Target, a WGR domain-containing protein from Candidatus Bandiella numerosa: MTNSLKYKAKYSSALPVIQSHLWKRYYFESKDRYYIVILQQDLFHEWSIIKCYGGKDNKLGNLIIQSCDSYDEAINEIEEIKKTRKAHKYVLKYRK

Starting nanobody: QVQLQESGGGLVQAGGSLRLSCAASGSTSYLGAMGWYRQAPGKEREFVATISRGGTTNYADSVKGRFTISRDNAKNTVYLQMNSLKPEDTAVYYCATKVPLSPGSPYYDTYWGQGTQVTVSS

Backbone model:
Amino acid sequence: MTNSLKYKAKYSSALPVIQSHLWKRYYFESKDRYYIVILQQDLFHEWSIIKCYGGKDNKLGNLIIQSCDSYDEAINEIEEIKKTRKAHKYVLKYRK
Amino acid sequence: QVQLQESGGGLVQAGGSLRLSCAASGSTSYLGAMGWYRQAPGKEREFVATISRGGTTNYADSVKGRFTISRDNAKNTVYLQMNSLKPEDTAVYYCATKVPLSPGSPYYDTYWGQGTQVTVSS
Repeated sequence: MTNSLKYKAKYSSALPVIQSHLWKRYYFESKDRYYIVILQQDLFHEWSIIKCYGGKDNKLGNLIIQSCDSYDEAINEIEEIKKTRKAHKYVLKYRK
Repeated sequence: QVQLQESGGGLVQAGGSLRLSCAASGSTSYLGAMGWYRQAPGKEREFVATISRGGTTNYADSVKGRFTISRDNAKNTVYLQMNSLKPEDTAVYYCATKVPLSPGSPYYDTYWGQGTQVTVSS
């Protein structure tokens, strides 16, 4: 949450070649855990998937960033994440 | 670990040229995209130019036609040729690169250099 917000703000305001209308954010949660997935372009204008997850009552979470070769590959990866989160009993609560 | 070191900065008169270099050392087998960013006093760091591992380039509008990014993968070095320099190009220039968390991983971290000062007078 803190990490995902920092990362989003850094990219969304500064780069004119950024296609922010294509960026996506998904909030998944289970009873006591969260999993946030952000599709956006990185510092190098390459497509990336930012994953921020952990326990709901833990101030420290995990952040990993996956590089994608294209927007289409990133979208395909998002669909696989949805399947995996559902299989692990997460419910998608918000999509933007 | 990857360490980035910029060089080639300095003082130059308007209209002049400088060539920046950024050499990567350490665990440099599979560096991804590389880029240059700059920060003037009191301003946010801004994008200047990027180059993908495959050589695709991207430039900020303010530097198109004047700056050229290039890379030498054998030397793990990225360059910025800066021509027709203007006083508004004055800034600390930083390089950055994507480094996979492990060989073949699509997951990565971004590493930054310490910066090199470019000052364009008159």

All structures and binding effects described here were computed, and none has been tested experimentally. Residues are numbered sequentially along each chain, without an antibody numbering scheme.

The site centered on a target loop carrying Leu43 and Phe44. The nanobody's Ala33, Thr50, Ala96, Lys98 and Thr110 surrounded Phe44, while its framework residues Tyr37 and Trp112 lay against Leu43. Lys98 also formed salt bridges with target Asp42 and Glu46. Nearby, CDR3 residues 106 to 108 ran along the target strand from Ile64 to Ser67.

Each step mutated the reference, meaning the best design so far, and was compared with it.

## Step 1: T97V and Y107L

The predicted change in binding for T97V with Y107L was a large decrease. In CDR3, Tyr107 had hydrogen-bonded to target Lys51 and rested on Ile64 and Gln66. Leucine kept the packing but had no hydroxyl for the bond, a plausible cost. Position 97 only grazed target Phe44 before and after, and binder Asn58 gained contact with target Val17. The starting design remained the reference.

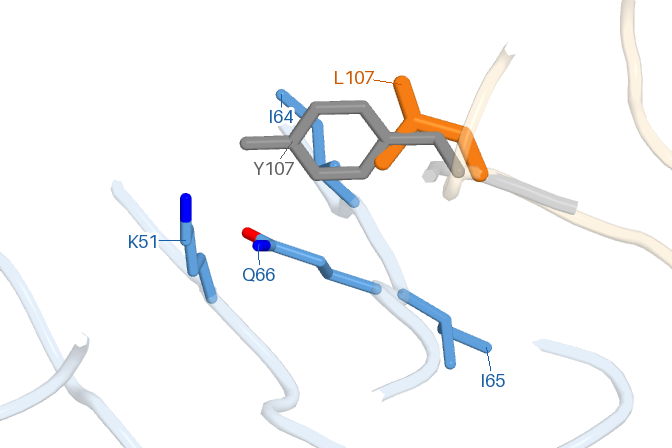
Y107L beside target Lys51, Ile64 and Gln66, with the old side chain gray, the new one orange and target residues blue. Only one of the repeated predictions is pictured each time, with dashes for its possible hydrogen bonds; the discussion ignores those that don't recur across predictions.

## Step 2: G35P and T50I

Our model suggested that G35P with T50I hindered recognition of the target. Pro35 in CDR1 met target Phe44 more fully than glycine had, and Ile50 in CDR2 kept Phe44 while adding Leu15. However, the pose shifted, and binder Ala33, Phe47 and Tyr107 lost their links to target Phe44, Leu15 and Lys51, respectively. The added bulk may have displaced the nanobody. Neither mutation was kept.

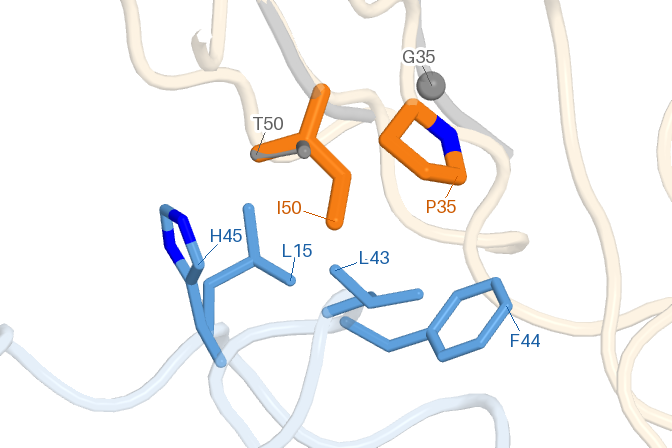
T50I and G35P near target Leu15 and Phe44, with the old binder laid onto the new pose.

## Step 3: M34F and Y108F

Introducing M34F and Y108F was predicted to lower binding. In CDR3, Phe108 kept the backbone hydrogen bond to target Ile65 and the contact with Ser67, but lost tyrosine's bond to Asp42 and its packing against Ile65 and Gln66. CDR1 position 34 stayed marginal to target Phe44. The pose moved, and either mutation could have been responsible. Both were dropped.

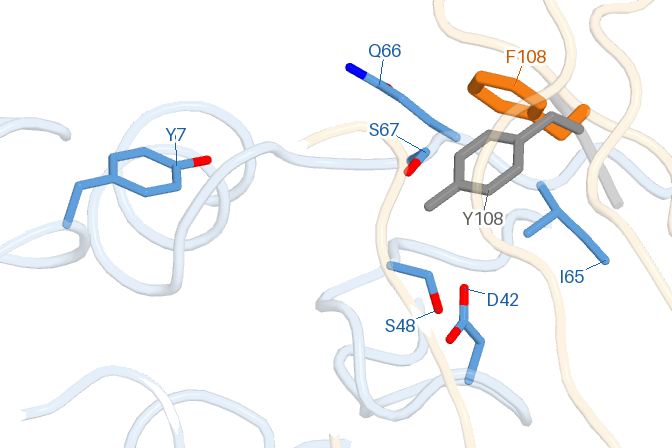
Y108F among target Asp42, Ile65, Gln66 and Ser67.

## Step 4: T50R and T97N

For T50R with T97N, computed binding fell sharply. Arg50 retained threonine's contact with target Phe44, adding a hydrogen bond to its backbone and a salt bridge to Glu46. Asn97 remained peripheral. The pose shifted, with binder Asn58 replacing Phe47 against target Leu15. The new polar bonds may not have repaid the cost of fitting a long, charged side chain here, or Asn97 may have disturbed CDR3. The reference stood.

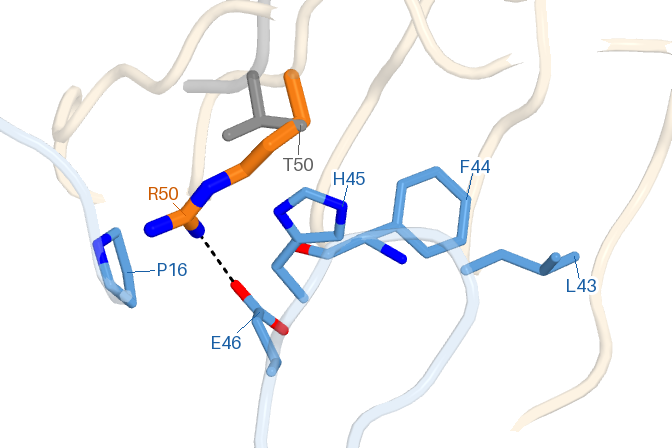
T50R beside target Phe44 and Glu46.

## Step 5: P106S and Y108I

The model suggested that P106S with Y108I enhanced recognition. Ser106 and Ile108 kept the backbone hydrogen bonds to target Ser67 and Ile65, respectively, and Ile108 still packed against both residues. Each lost contact with target Gln66, and the bond from position 108 to Asp42 disappeared, so the contacts did not explain the gain. Isoleucine, branched at its beta carbon, favors an extended backbone and may have suited pairing with the target strand. This variant became the reference.

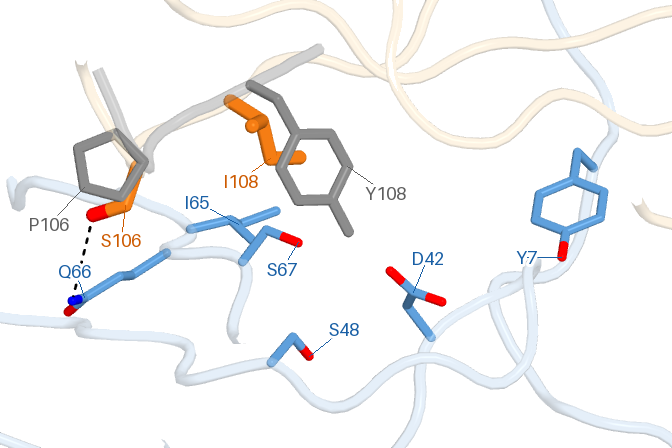
Y108I and P106S along target Ile65, Gln66 and Ser67, with Asp42 nearby.

## Step 6: T50I and Y107A

Introducing T50I and Y107A was expected to lower binding substantially. The complex could not be modeled reliably, leaving the new contacts unknown. Alanine would be too short to replace Tyr107 against target Lys51, Ile64 and Gln66, while Ile50 would enlarge a side chain next to target Phe44. Both were discarded.

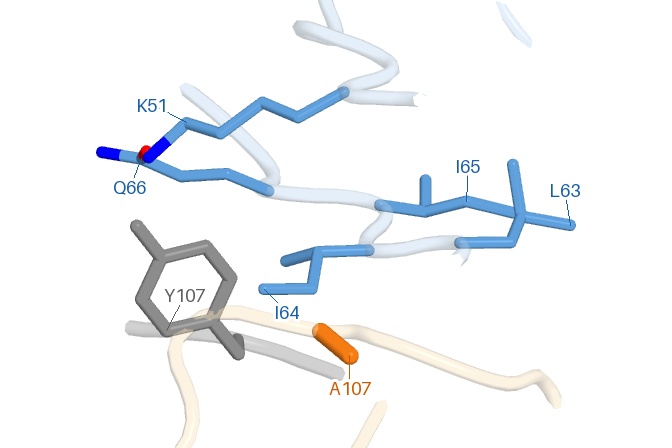
Y107A with target Lys51, Ile64 and Gln66.

## Step 7: A33F and T50Y

The predicted effect of A33F with T50Y was a large loss of binding, and no dependable pose emerged. Ala33 in CDR1 and Thr50 in CDR2 had both touched target Phe44. Aromatic rings can stack favorably, but these probably filled the space that Phe44 needed. The step 5 design remained the reference.

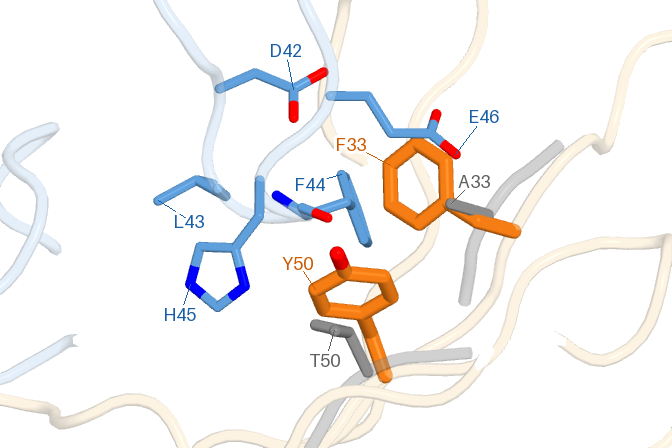
A33F and T50Y around target Phe44, with the variant laid onto the earlier design's pose.

## Step 8: T97V and Y107L

Our model suggested that T97V with Y107L, now on the step 5 background, strongly hindered recognition. This time the nanobody's placement was uncertain. Leucine again could not supply the hydrogen bond to target Lys51, and valine removed a hydroxyl at the fringe of the site. The pair was not retained.

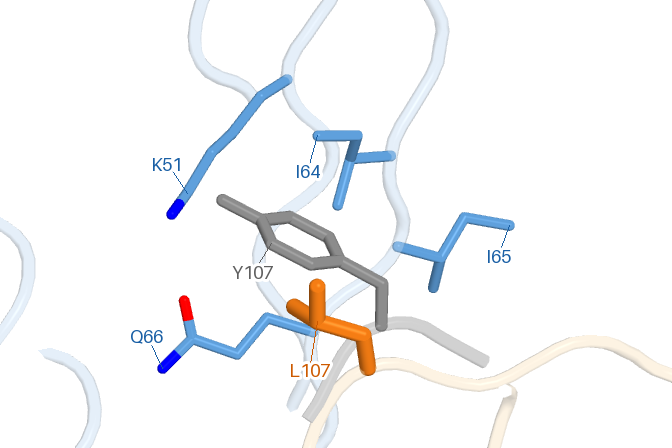
Y107L near target Lys51, Ile64 and Gln66.

## Step 9: T97H and Y107V

Introducing T97H and Y107V was predicted to reduce binding. Val107 still reached target Ile64 but lost Gln66 and the bond to Lys51, consistent with a need for tyrosine's length and polar tip. His97, like threonine, only brushed target Phe44. The reference was unchanged.

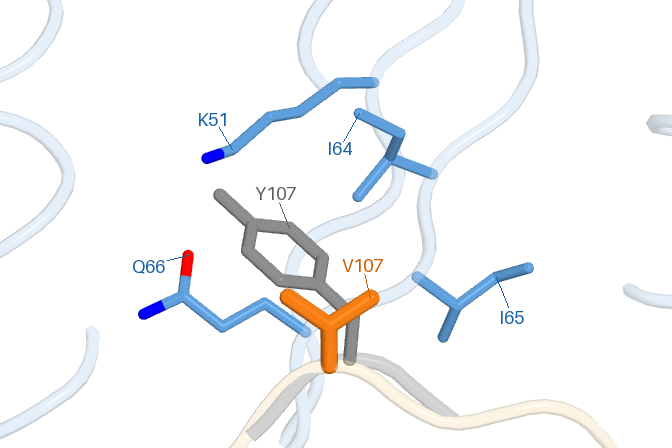
Y107V beside target Ile64, Lys51 and Gln66.

## Step 10: T56S and T97V

For T56S with T97V, computed binding dropped steeply, and no trustworthy pose was found. Thr56 in CDR2 had no steady target contact and Thr97 hardly met target Phe44, so direct contacts offered no explanation. Thr97 might help shape CDR3, in which case T97V could also have contributed in steps 1 and 8. Neither mutation was carried forward.

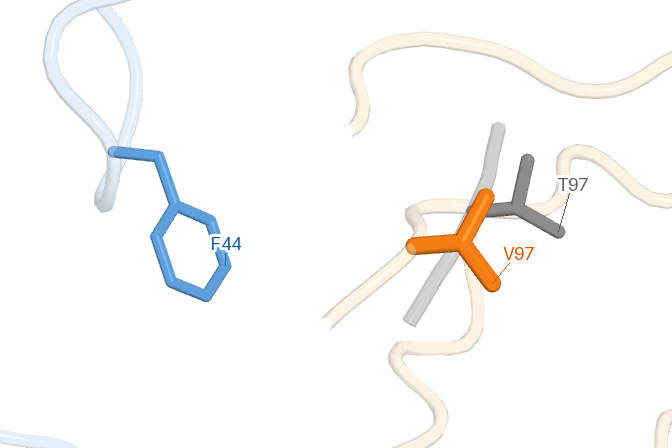
T97V near target Phe44.

## Step 11: Y107G and I108L

The model suggested that Y107G with I108L greatly hindered recognition. Gly107 gave up all of tyrosine's interactions and merely skimmed target Ile65. Leu108 touched target Ser67 but lost both packing and backbone bonding to Ile65. The pose shifted, and binder Ser106 lost its backbone bond to Ser67. Glycine's flexibility and the loss of beta branching may have loosened this stretch from the target strand. Both were set aside.

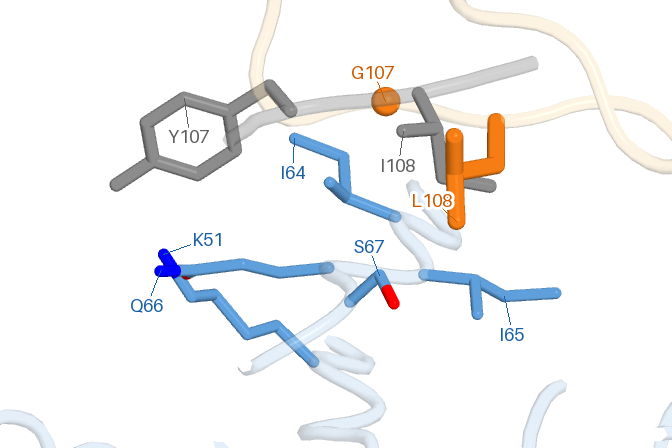
Y107G and I108L along target Ile64 to Ser67, with Lys51 nearby.

## Step 12: Y107L and I108Y

Introducing Y107L and I108Y was expected to lower binding. Tyr108 regained the hydrogen bond to target Asp42 and the contact with Gln66. Leu107 packed against target Ile64 and Gln66 but made no bond to Lys51. This exchange suggested that tyrosine was more useful at 107 than at 108. The step 5 design stayed the reference.

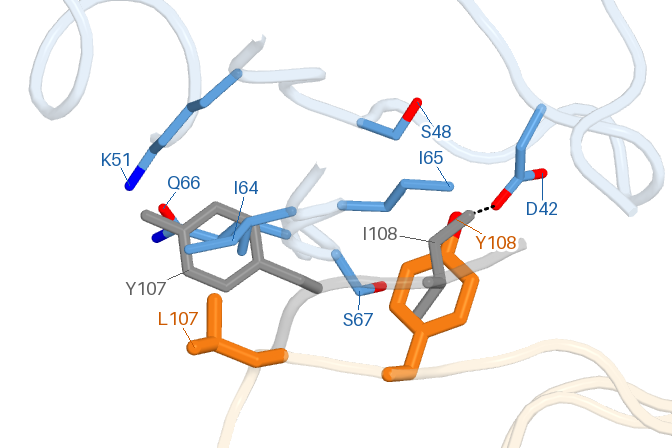
I108Y and Y107L with target Asp42, Lys51 and Ile64 to Ser67.

## Step 13: S106K and I108V

The predicted change in binding for S106K with I108V was an increase. Lys106 preserved the backbone bond to target Ser67, packed against Gln66 and reached Glu77, on a target helix, to form a salt bridge. Val108 lost isoleucine's packing against target Ile65 but kept the backbone bond to it and the contact with Ser67. The new charge pair was a likely contributor, although neither mutation was tested alone. This variant became the reference.

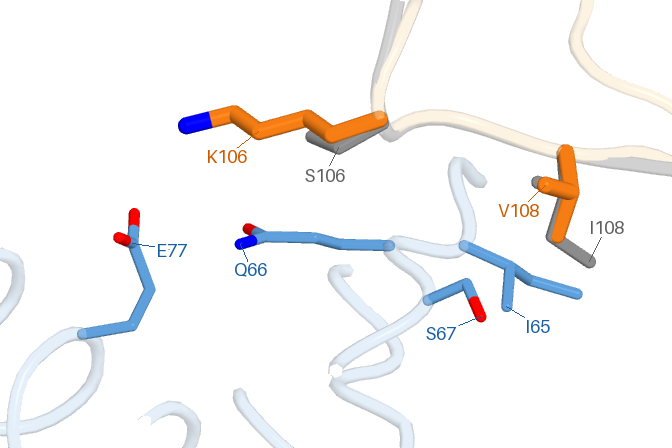
S106K and I108V beside target Ile65, Gln66, Ser67 and Glu77.

## Step 14: N58R and V108N

Our model suggested that N58R with V108N strongly hindered recognition. In CDR2, Arg58 lay against target His45, whereas asparagine had touched Val17. Asn108 kept the backbone bond to target Ile65 and replaced packing on Ser67 with a hydrogen bond. These contacts did not readily explain so large a loss, though asparagine is less inclined than valine to form a strand. Both were dropped.

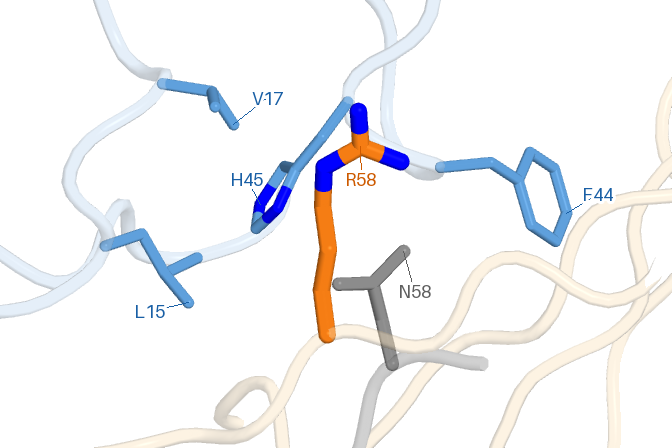
N58R near target Val17 and His45.

## Step 15: G35L and V108P

Introducing G35L and V108P was predicted to lower binding severely, and the model gave no reliable arrangement. Proline has no amide hydrogen and restricts the backbone, so it could have broken the pairing of position 108 with target Ile65. Leu35 may also have crowded target Phe44, which glycine had only grazed. The reference was retained.

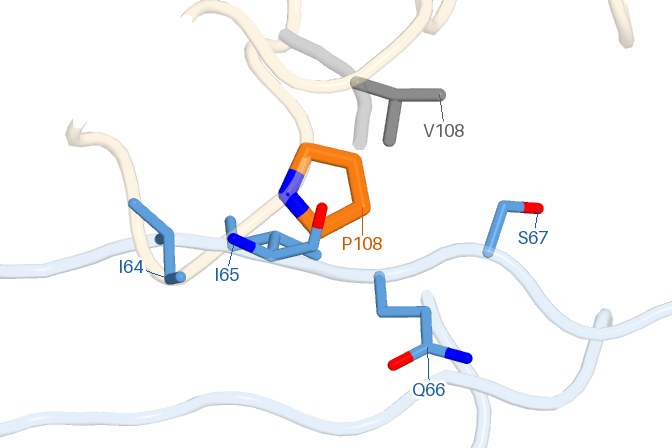
V108P by target Ile65 and Ser67, with the variant laid onto the earlier design's pose.

## Step 16: T97R and V108P

For T97R with V108P, the computed change in binding was a large decrease, again without a credible pose. Proline posed the same risk to the backbone bond with target Ile65. Arg97 also placed a bulky charge where threonine had scarcely touched target Phe44, so the causes could not be separated. Neither was kept.

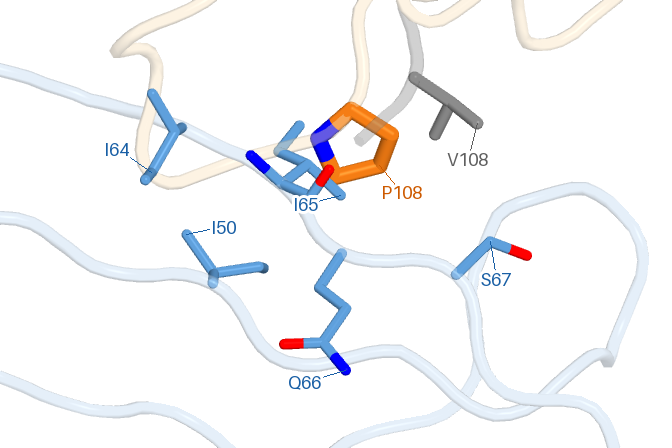
V108P along target Ile64 to Ser67, with the variant laid onto the earlier design's pose.

## Step 17: A33D and V108L

The model suggested that A33D with V108L markedly hindered recognition, and the pose was unresolved. Asp33 would put a negative charge where alanine had met the nonpolar ring of target Phe44. Leu108 lacked valine's beta branch and may have paired less well with target Ile65. Both were discarded.

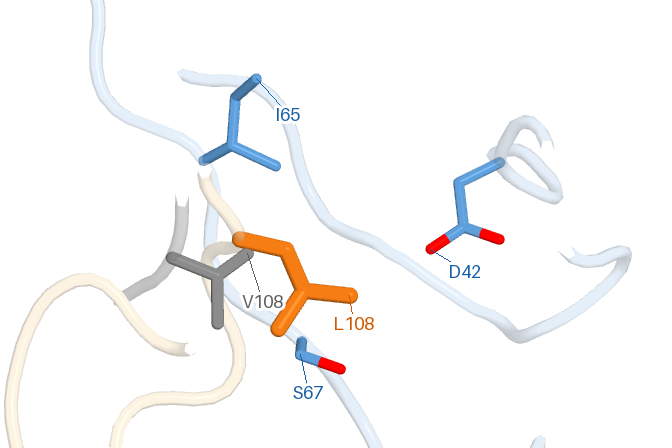
V108L near target Asp42, Ile65 and Ser67, with the variant laid onto the earlier design's pose.

## Final design

The best design came from step 13 and differed from the start by P106K and Y108V. It was predicted to bind better than the starting nanobody, with moderate confidence in its modeled interface.

Final nanobody: QVQLQESGGGLVQAGGSLRLSCAASGSTSYLGAMGWYRQAPGKEREFVATISRGGTTNYADSVKGRFTISRDNAKNTVYLQMNSLKPEDTAVYYCATKVPLSPGSKYVDTYWGQGTQVTVSS

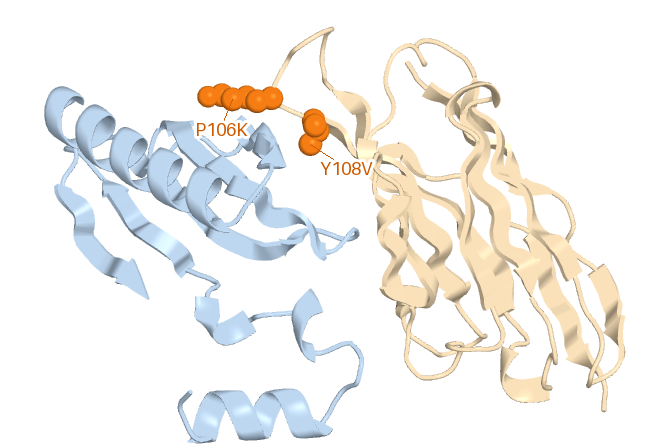
The whole final complex, with the target pale blue, the binder pale orange and side chains that differ from the start as orange spheres.

## What the predictions favor

Around target Phe44, the predictions favored small binder residues: Ala33, Gly35 and Thr50. Every variant with more bulk or a charge at these positions fared worse. Binder Tyr37 and Trp112 against target Leu43, and Lys98 against Asp42 and Glu46, persisted in the final interface but were never varied.

Along the target strand, the favored CDR3 held backbone hydrogen bonds to Ile65 and Ser67. It had lysine at 106 to reach target Glu77, tyrosine at 107 to cover Ile64 and Gln66 and bond to Lys51, and a beta-branched hydrophobic residue, valine or isoleucine, at 108.

Mutations always came in pairs, so these preferences remain inferences. The predictions argued against shortening Tyr107, placing proline, leucine or asparagine at 108, and replacing Thr97 despite its minimal contact. They favored keeping room for target Phe44 and preserving the strand pairing over simply adding contacts.